# Substitutions in a minibinder against a Streptomyces DNRLRE domain-containing protein

The surface covered by this binder, on a DNRLRE domain-containing protein from Streptomyces, was made mostly of loops, with a small contribution from strands. It was rich in proline and glycine, and it mixed hydrophobic side chains with polar groups and arginines.

Target sequence: MTTPPPIVRPGQRLSASIMNQAFLIGRLVFSAYRDAEQQISSNTVGQSADALQWDNVSVDLLGGWSAAQPGRYRPTVSGWYKVTGTVSLQSASGGSPLLRGASWRLNGALPPAATTRPWVGGGGTTYLAFAAPDLPLACNGVGDYLELCPFQNSGSAVPTATGSTRPSIAIYYAGPA

The starting design was a 66-residue minibinder that met this surface with two helices, mainly the second.

Starting sequence: SEKEKRAKELIDEFNRRYKELAKEYEREMKEAGGKRDEKEIFKKFKDQVWEAHDKNIERLRKNDQQ

Computed backbone of the complex, before any changes:
């Protein structure tokens, strides 16, 4: 799902917004990970209260991330953002297989097709690392914000993984809406 | 807010259904005790949970949109 870039013709005056959007197409605009464990509450859908709180930011081309709200990415250019990431959860106790997954949220709401739920078979104590849903999401460039929200249903809080499987996020600008 | 209350109701409804399904799964696994095809028992449980969860996620999405 892409929008073609604007067409610029000879003699046409160029706005800063047209130039910024063209410059950004295909660029990695945000990349981060979480090194420290984060306790993920027991729920059946990813909630904003459990949004992954990024503690190491590698790329923030648009300045859309702030330590004051470390779970939110608020891009400052309008358009489509291709969101990707990795979610991981440590083992949990339980007699039944566990439901685990992740949802993206846009302004605290669930977008279509934005939830994944890999399944861990029998006696679910298994450590699990998995891809977040990979989809485009439109942001208005002013106040729209994105969150990546894991979920699990063991009945108690479960920490995210550390080390080589720690949670991560990468967001690319895909073009004007 | 009314949206937050409804979202909680929907989550609680799924949690109740999950608990019912998990109890049935645990009973069937205990009765199997290695004598029956445990893969089929697990598949039945997974399919039932996935169906219920699909419906619940869609209801939560619709609630977000109002």
């Amino acid at each position: 799902m892409t929008t073609p870039p604007p067409i610029v013709r000879p003699g046409q005056r160029l706005s800063a917004s047209i130039m910024n959007q063209a410059f950004l197409i295909g660029r990695l605009v945000f990349s981060a990970y979480r090194d420290a464990e984060q306790q993920i509450s027991s729920n059946t859908v990813g909630q904003s209260a459990d949004a992954l709180q990024w503690d190491n930011v590698s790329v923030d081309l648009l300045g859309g991330w702030s330590a004051a709200q470390p779970g939110r990415y608020r891009p400052t250019v309008s358009g489509w953002y291709k969101v990707t990431g990795t979610v991981s959860l440590q083992s949990a106790s339980g007699g039944s297989p566990l439901l685990r997954g992740a949802s993206w949220r846009l302004n605290g709401a669930l977008p279509p097709a934005a939830t994944t739920r890999p399944w861990v078979g029998g006696g679910g104590t298994t450590y699990l690392a998995f891809a977040a849903p990979d989809l485009p999401l439109a942001c208005n460039g002013v106040g729209d914000y994105l969150e990546l929200c894991p979920f699990q249903n063991s009945g108690s809080a479960v920490p995210t993984a550390t080390g080589s499987t720690r949670p991560s996020i990468a967001i690319y600008y895909a073009g004007p809406a | 807010s009314e949206k937050e209350k409804r979202a909680k109701e929907l989550i609680d409804e799924f949690n109740r259904r999950y608990k019912e399904l998990a109890k049935e799964y645990e009973r069937e696994m205990k009765e199997a005790g290695g004598k029956r095809d445990e893969k089929e028992i697990f598949k039945k449980f997974k399919d039932q949970v996935w169906e219920a969860h699909d419906k619940n996620i869609e209801r939560l999405r619709k609630n977000d949109q109002q």

All structures and outcomes here were predicted by computer, and none was checked by experiment.

## Y18F

Y18, on binder helix 1, lay against the target's N153, and Y18F removed its hydroxyl. The mutant was predicted to underperform the starting design. It could not be placed reliably on the target. The hydroxyl may have suited the polar loop nearby, although the starting contacts showed no hydrogen bond to explain the loss.

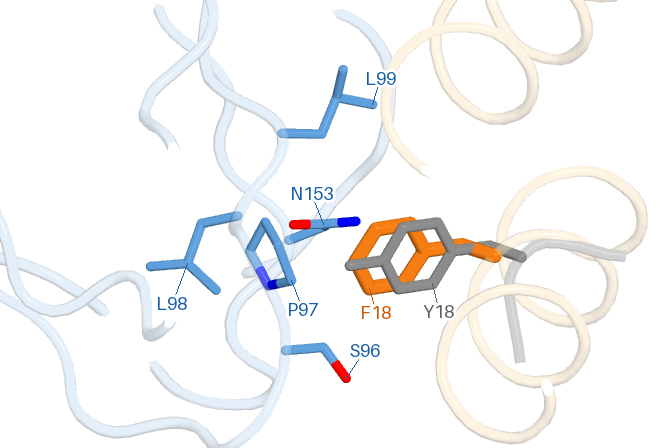
Y18F laid onto the earlier pose, with the old side chain gray, the new one orange, and target residues S96, P97, L98, L99 and N153 blue. Here and below, any dashes link polar atoms that lie close in one sampled model; only those that persist from model to model count as bonds in the text.

## E26D

E26D shortened a helix 1 glutamate that hydrogen-bonded to the target's S96. The substitution appeared to impair predicted binding, and the binder's position became uncertain. Since the charge was unchanged, the likely problem was reach, aspartate being one methylene shorter.

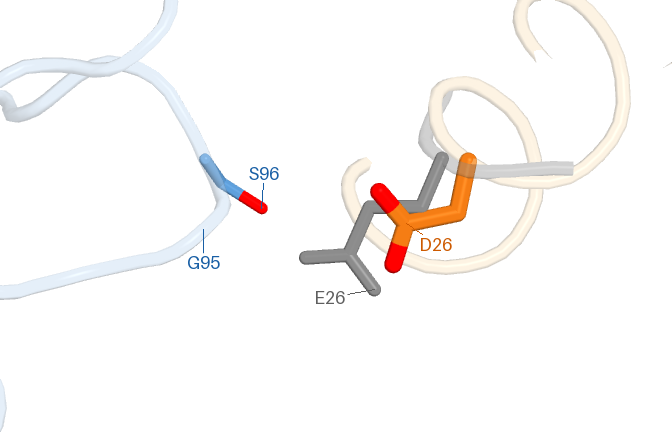
E26D overlaid on the earlier pose, beside target residues G95 and S96.

## H53F

H53, on binder helix 2, touched the target's L99, R117 and F151 and hydrogen-bonded to R117 and the T44 backbone. One would expect the H53F mutant to bind more weakly than the starting design. No dependable arrangement of the complex emerged. Phenylalanine offers a ring but no nitrogens for hydrogen bonding, which this partly polar site probably needed.

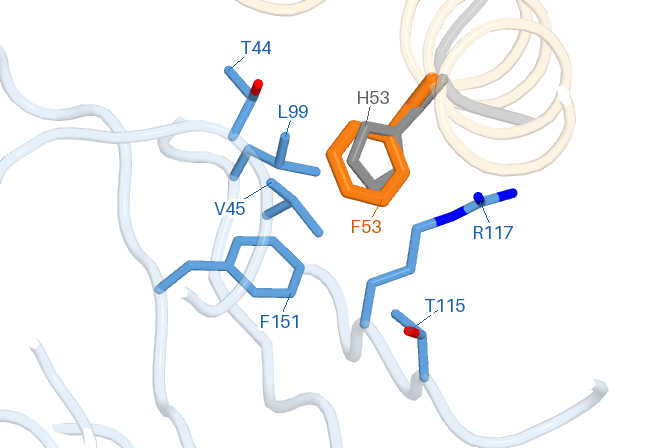
H53F overlaid on the earlier pose, among target residues including T44, L99, R117 and F151.

## W50Y

W50Y exchanged one aromatic residue for another on helix 2, where the tryptophan rested against the target's R117 and W119 and made a backbone hydrogen bond to R117. The mutant was predicted to outperform the starting design by a wide margin and became the best design so far.

Y50 still touched R117 and W119, but it also contacted the target's L98 and L99 and hydrogen-bonded to the L98 backbone. A smaller ring tipped with a hydroxyl probably fitted better between these loop segments. Loops often leave backbone groups unpaired and available to such a partner.

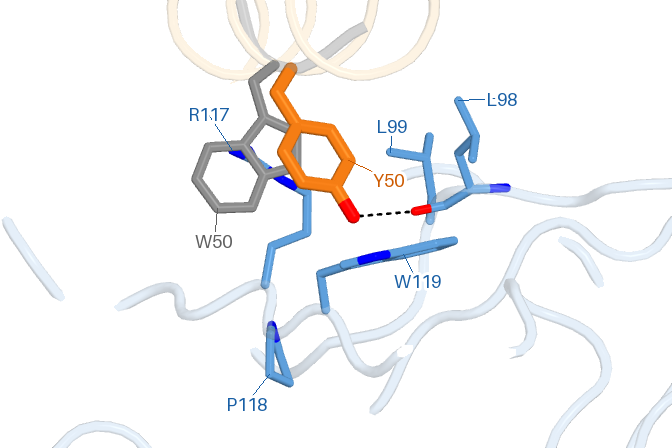
W50Y with target residues L98, L99, R117, P118 and W119.

## F14Y

With W50Y carried forward, F14Y added a hydroxyl to a helix 1 ring that sat against the target's T44 and L99. This appeared to impair predicted binding severely.

Y14 kept both neighbours. Elsewhere, binder I11 lost contact with target V45, while binder I57 gained contact with target T115. Accommodating the hydroxyl may have shifted the helices, but these modest changes did not explain so large a loss.

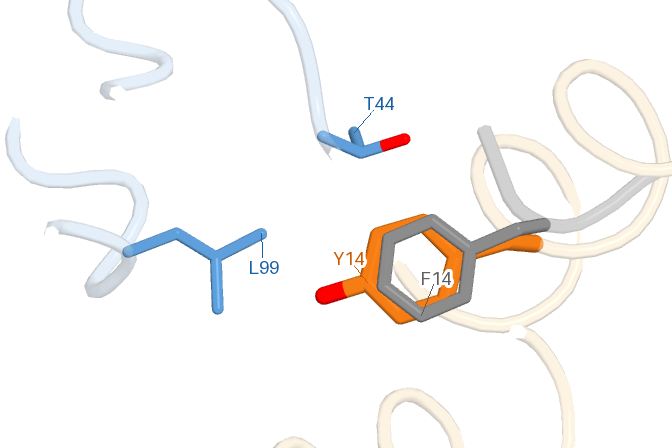
F14Y with target residues T44 and L99.

## K46G

K46G removed a helix 2 side chain that lay along the target's W119. One would expect this mutant to bind far more weakly than the W50Y design. Its placement on the target was unresolved. Glycine has nothing to set against a tryptophan ring and also tends to destabilize helices, and either effect could have contributed.

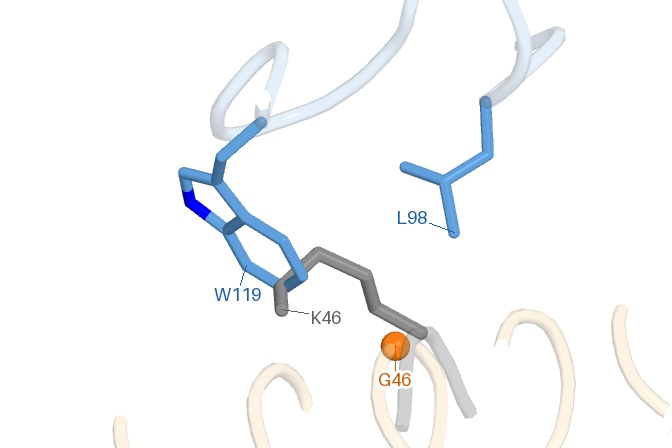
K46G with target residues L98 and W119.

## D64N

D64, near the end of binder helix 2, formed a salt bridge with the target's R105, touched A109 and hydrogen-bonded to the L110 backbone. D64N was predicted to fall far short of the best design so far, and it yielded no trustworthy binding geometry. Asparagine is nearly the same size and can still hydrogen-bond, which pointed to the lost negative charge as the likely cause.

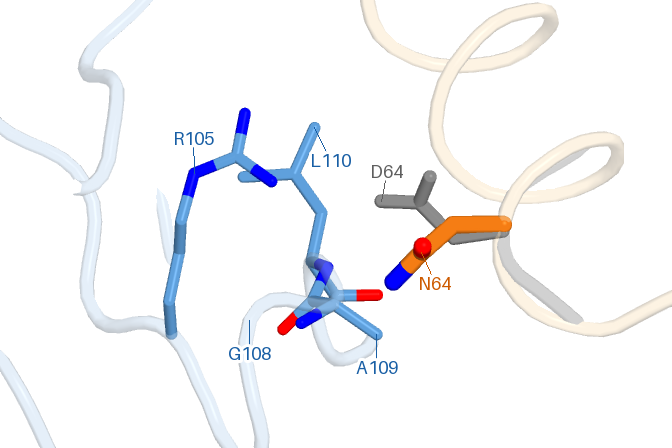
D64N overlaid on the earlier pose, near target residues R105, G108, A109 and L110.

## R61E

R61E reversed the charge of a helix 2 residue that rested on the target's L110, P111 and P112. It appeared to improve predicted binding, making W50Y/R61E the best design so far.

E61 kept the L110 and P112 contacts, gave up P111 and hydrogen-bonded to the target's A113 backbone. Farther away, binder Y18 gained a hydrogen bond to the target's S96 backbone, binder K46 reached target L98, and binder F42 traded target W119 for G122. A carboxylate can accept a hydrogen bond from a backbone amide, as an arginine side chain cannot. That plausibly helped, though the distant adjustments may have contributed too.

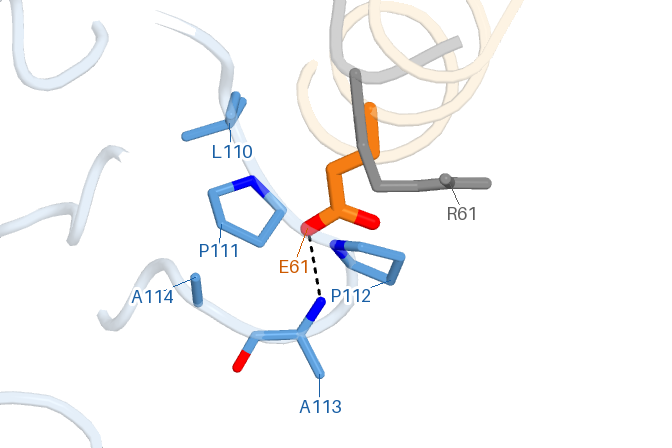
R61E beside the target loop from L110 to A114.

## K46M

In the W50Y/R61E design, binder K46 touched the target's L98 and W119 and hydrogen-bonded to the V120 backbone. One would expect the K46M mutant to bind more weakly than that design.

M46 preserved both packing contacts but lost the hydrogen bond. Methionine is a fair mimic of lysine's hydrocarbon stem, so the result suggested that the charged amino tip mattered as well.

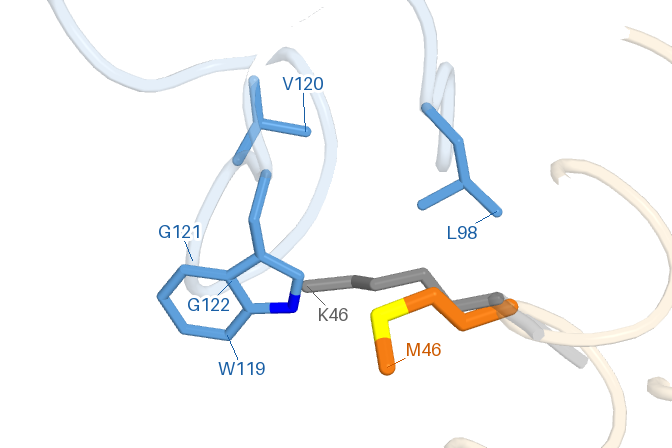
K46M with target residues L98, W119, V120, G121 and G122.

## V49L

V49L enlarged a helix 2 side chain in contact with the target's L98. The mutant was predicted to perform far below the best design so far, and it had no well-defined position on the target. The space beside L98 may have been too tight for the longer leucine.

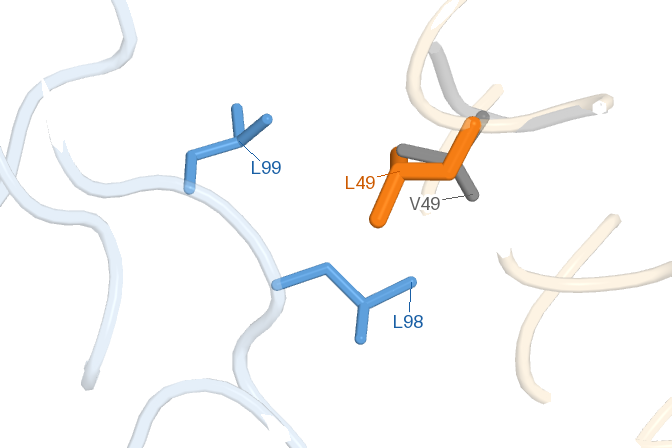
V49L overlaid on the earlier pose, next to target residues L98 and L99.

## F14L

F14L put an aliphatic side chain in place of the helix 1 ring that met the target's T44 and L99. It appeared to weaken predicted binding greatly, and the complex could not be modelled with confidence. Taken with F14Y, this suggested a site suited to a broad, flat, nonpolar ring, which leucine would fill poorly and tyrosine would burden with a hydroxyl.

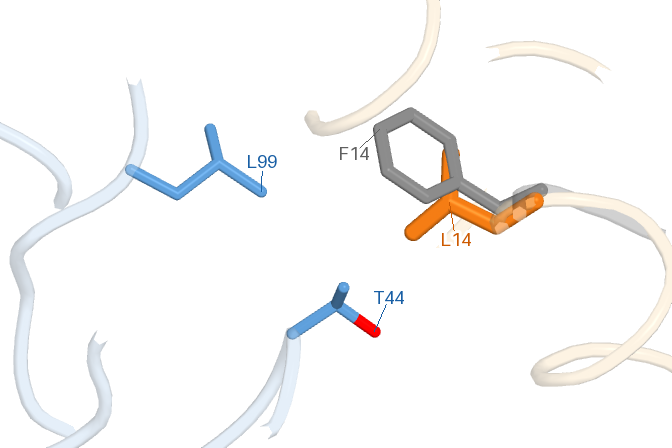
F14L overlaid on the earlier pose, against target residues T44 and L99.

## K46E

K46E reversed the charge of the binder lysine that contacted the target's L98, W119 and V120 backbone. One would expect this mutant to bind less tightly than the best design so far.

E46 touched W119 and hydrogen-bonded to it, but no longer engaged L98 or V120. Binder Y50 also lost its backbone hydrogen bond to target R117 and its bond to the V120 backbone. Together with the glycine and methionine results, this implied that lysine supplied both a stem for packing and a donor for the target's backbone.

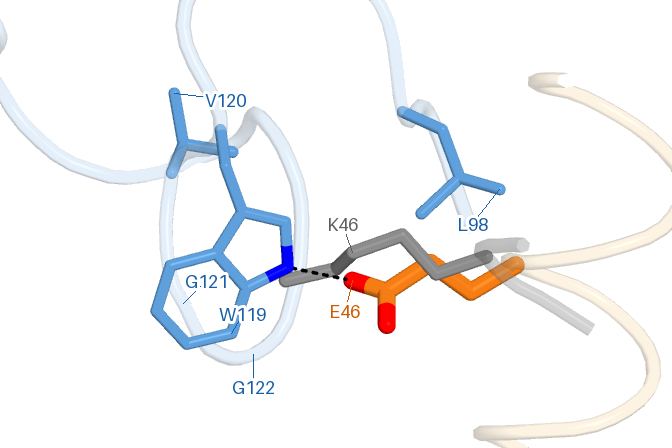
K46E with target residues L98, W119, V120, G121 and G122.

## L60F

L60F introduced a ring where a helix 2 leucine leaned on the target's V45. Its predicted standing was far below that of the best design so far, and no reliable binding mode was found. The bulkier, more rigid phenylalanine may have held the helix away from the target.

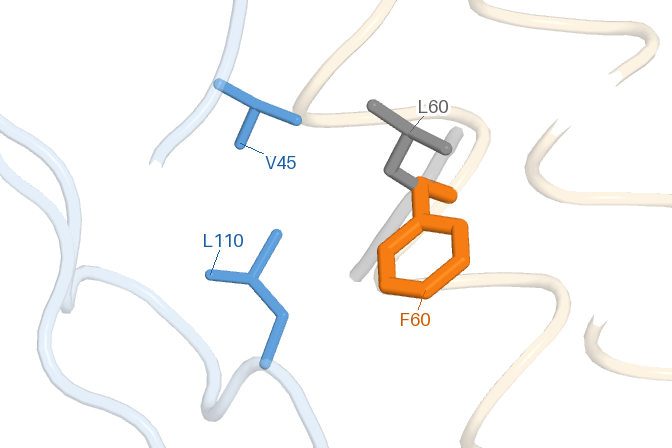
L60F overlaid on the earlier pose, near target residues V45 and L110.

## D54A

D54A removed the helix 2 carboxylate that formed a salt bridge with the target's R117. This appeared to impair predicted binding heavily, leaving the binder's placement in doubt. Alanine favors helices, so the missing charge pair was the likelier cause. That pair may also have positioned R117 against binder Y50 and H53.

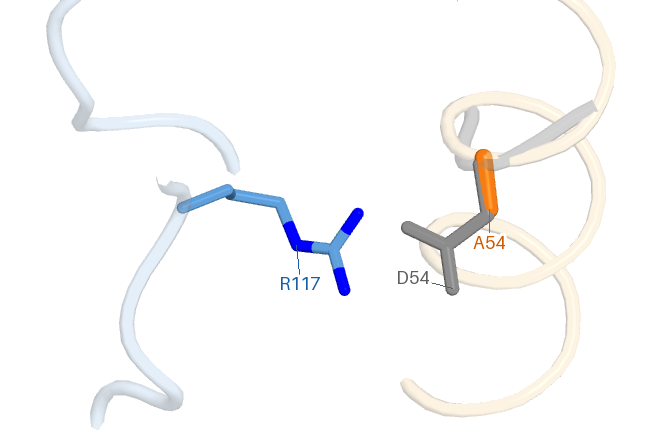
D54A overlaid on the earlier pose, beside target residue R117.

## D64L

D64L substituted a hydrophobic residue for the binder aspartate that engaged the target's R105, A109 and L110 backbone. One would expect this mutant to bind far more weakly than the best design so far. How it would sit on the target remained unclear. Leucine's side chain can form neither the salt bridge nor the hydrogen bond, and the result agreed with D64N in suggesting a need for negative charge.

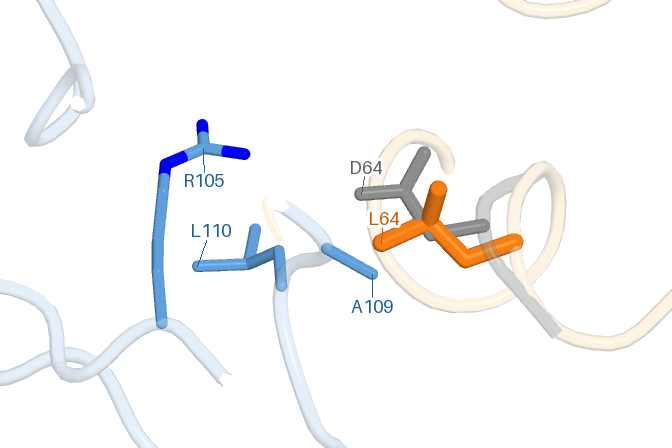
D64L overlaid on the earlier pose, near target residues R105, A109 and L110.

## W50Y/R61E and what the target favors

The best design overall carried W50Y/R61E. It was predicted to bind far better than the starting design, and its interface was modelled with confidence.

Final sequence: SEKEKRAKELIDEFNRRYKELAKEYEREMKEAGGKRDEKEIFKKFKDQVYEAHDKNIERLEKNDQQ

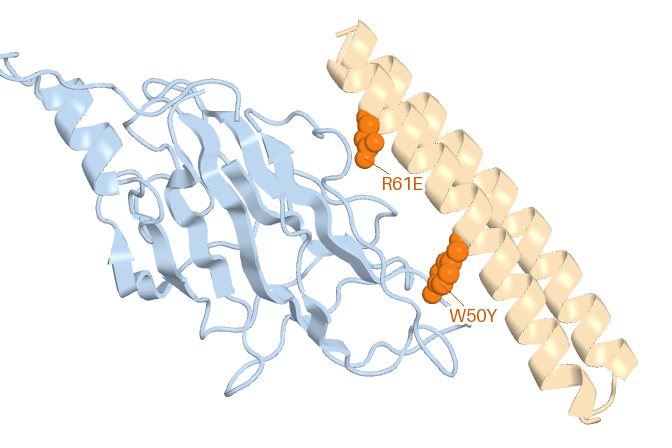
The final complex, with the target pale blue, the binder pale orange and the W50Y/R61E side chains shown as orange spheres.

The predictions favored a binder whose second helix carried most of the interface and offered hydrogen bonds to the target's loop backbone. That meant lysine at 46 for target V120, tyrosine at 50 for L98 and V120, histidine at 53 for T44, and glutamate at 61 for A113. They also favored aspartates at binder positions 54 and 64, paired with the target's R117 and R105.

On helix 1, tyrosine was preferred at 18, where it came to bond with the target's S96 backbone. Glutamate was preferred to aspartate at 26, although that residue was no longer among the final contacts.

Hydrophobic contacts seemed to depend on close fit, with phenylalanine at 14 against target T44 and L99, valine at 49 against L98, and leucine at 60 against V45. Among the substitutions tried, the predictions argued against adding bulk at 49 or 60, altering the ring at 14, neutralizing 54 or 64, and removing the polar groups that reached the target's backbone.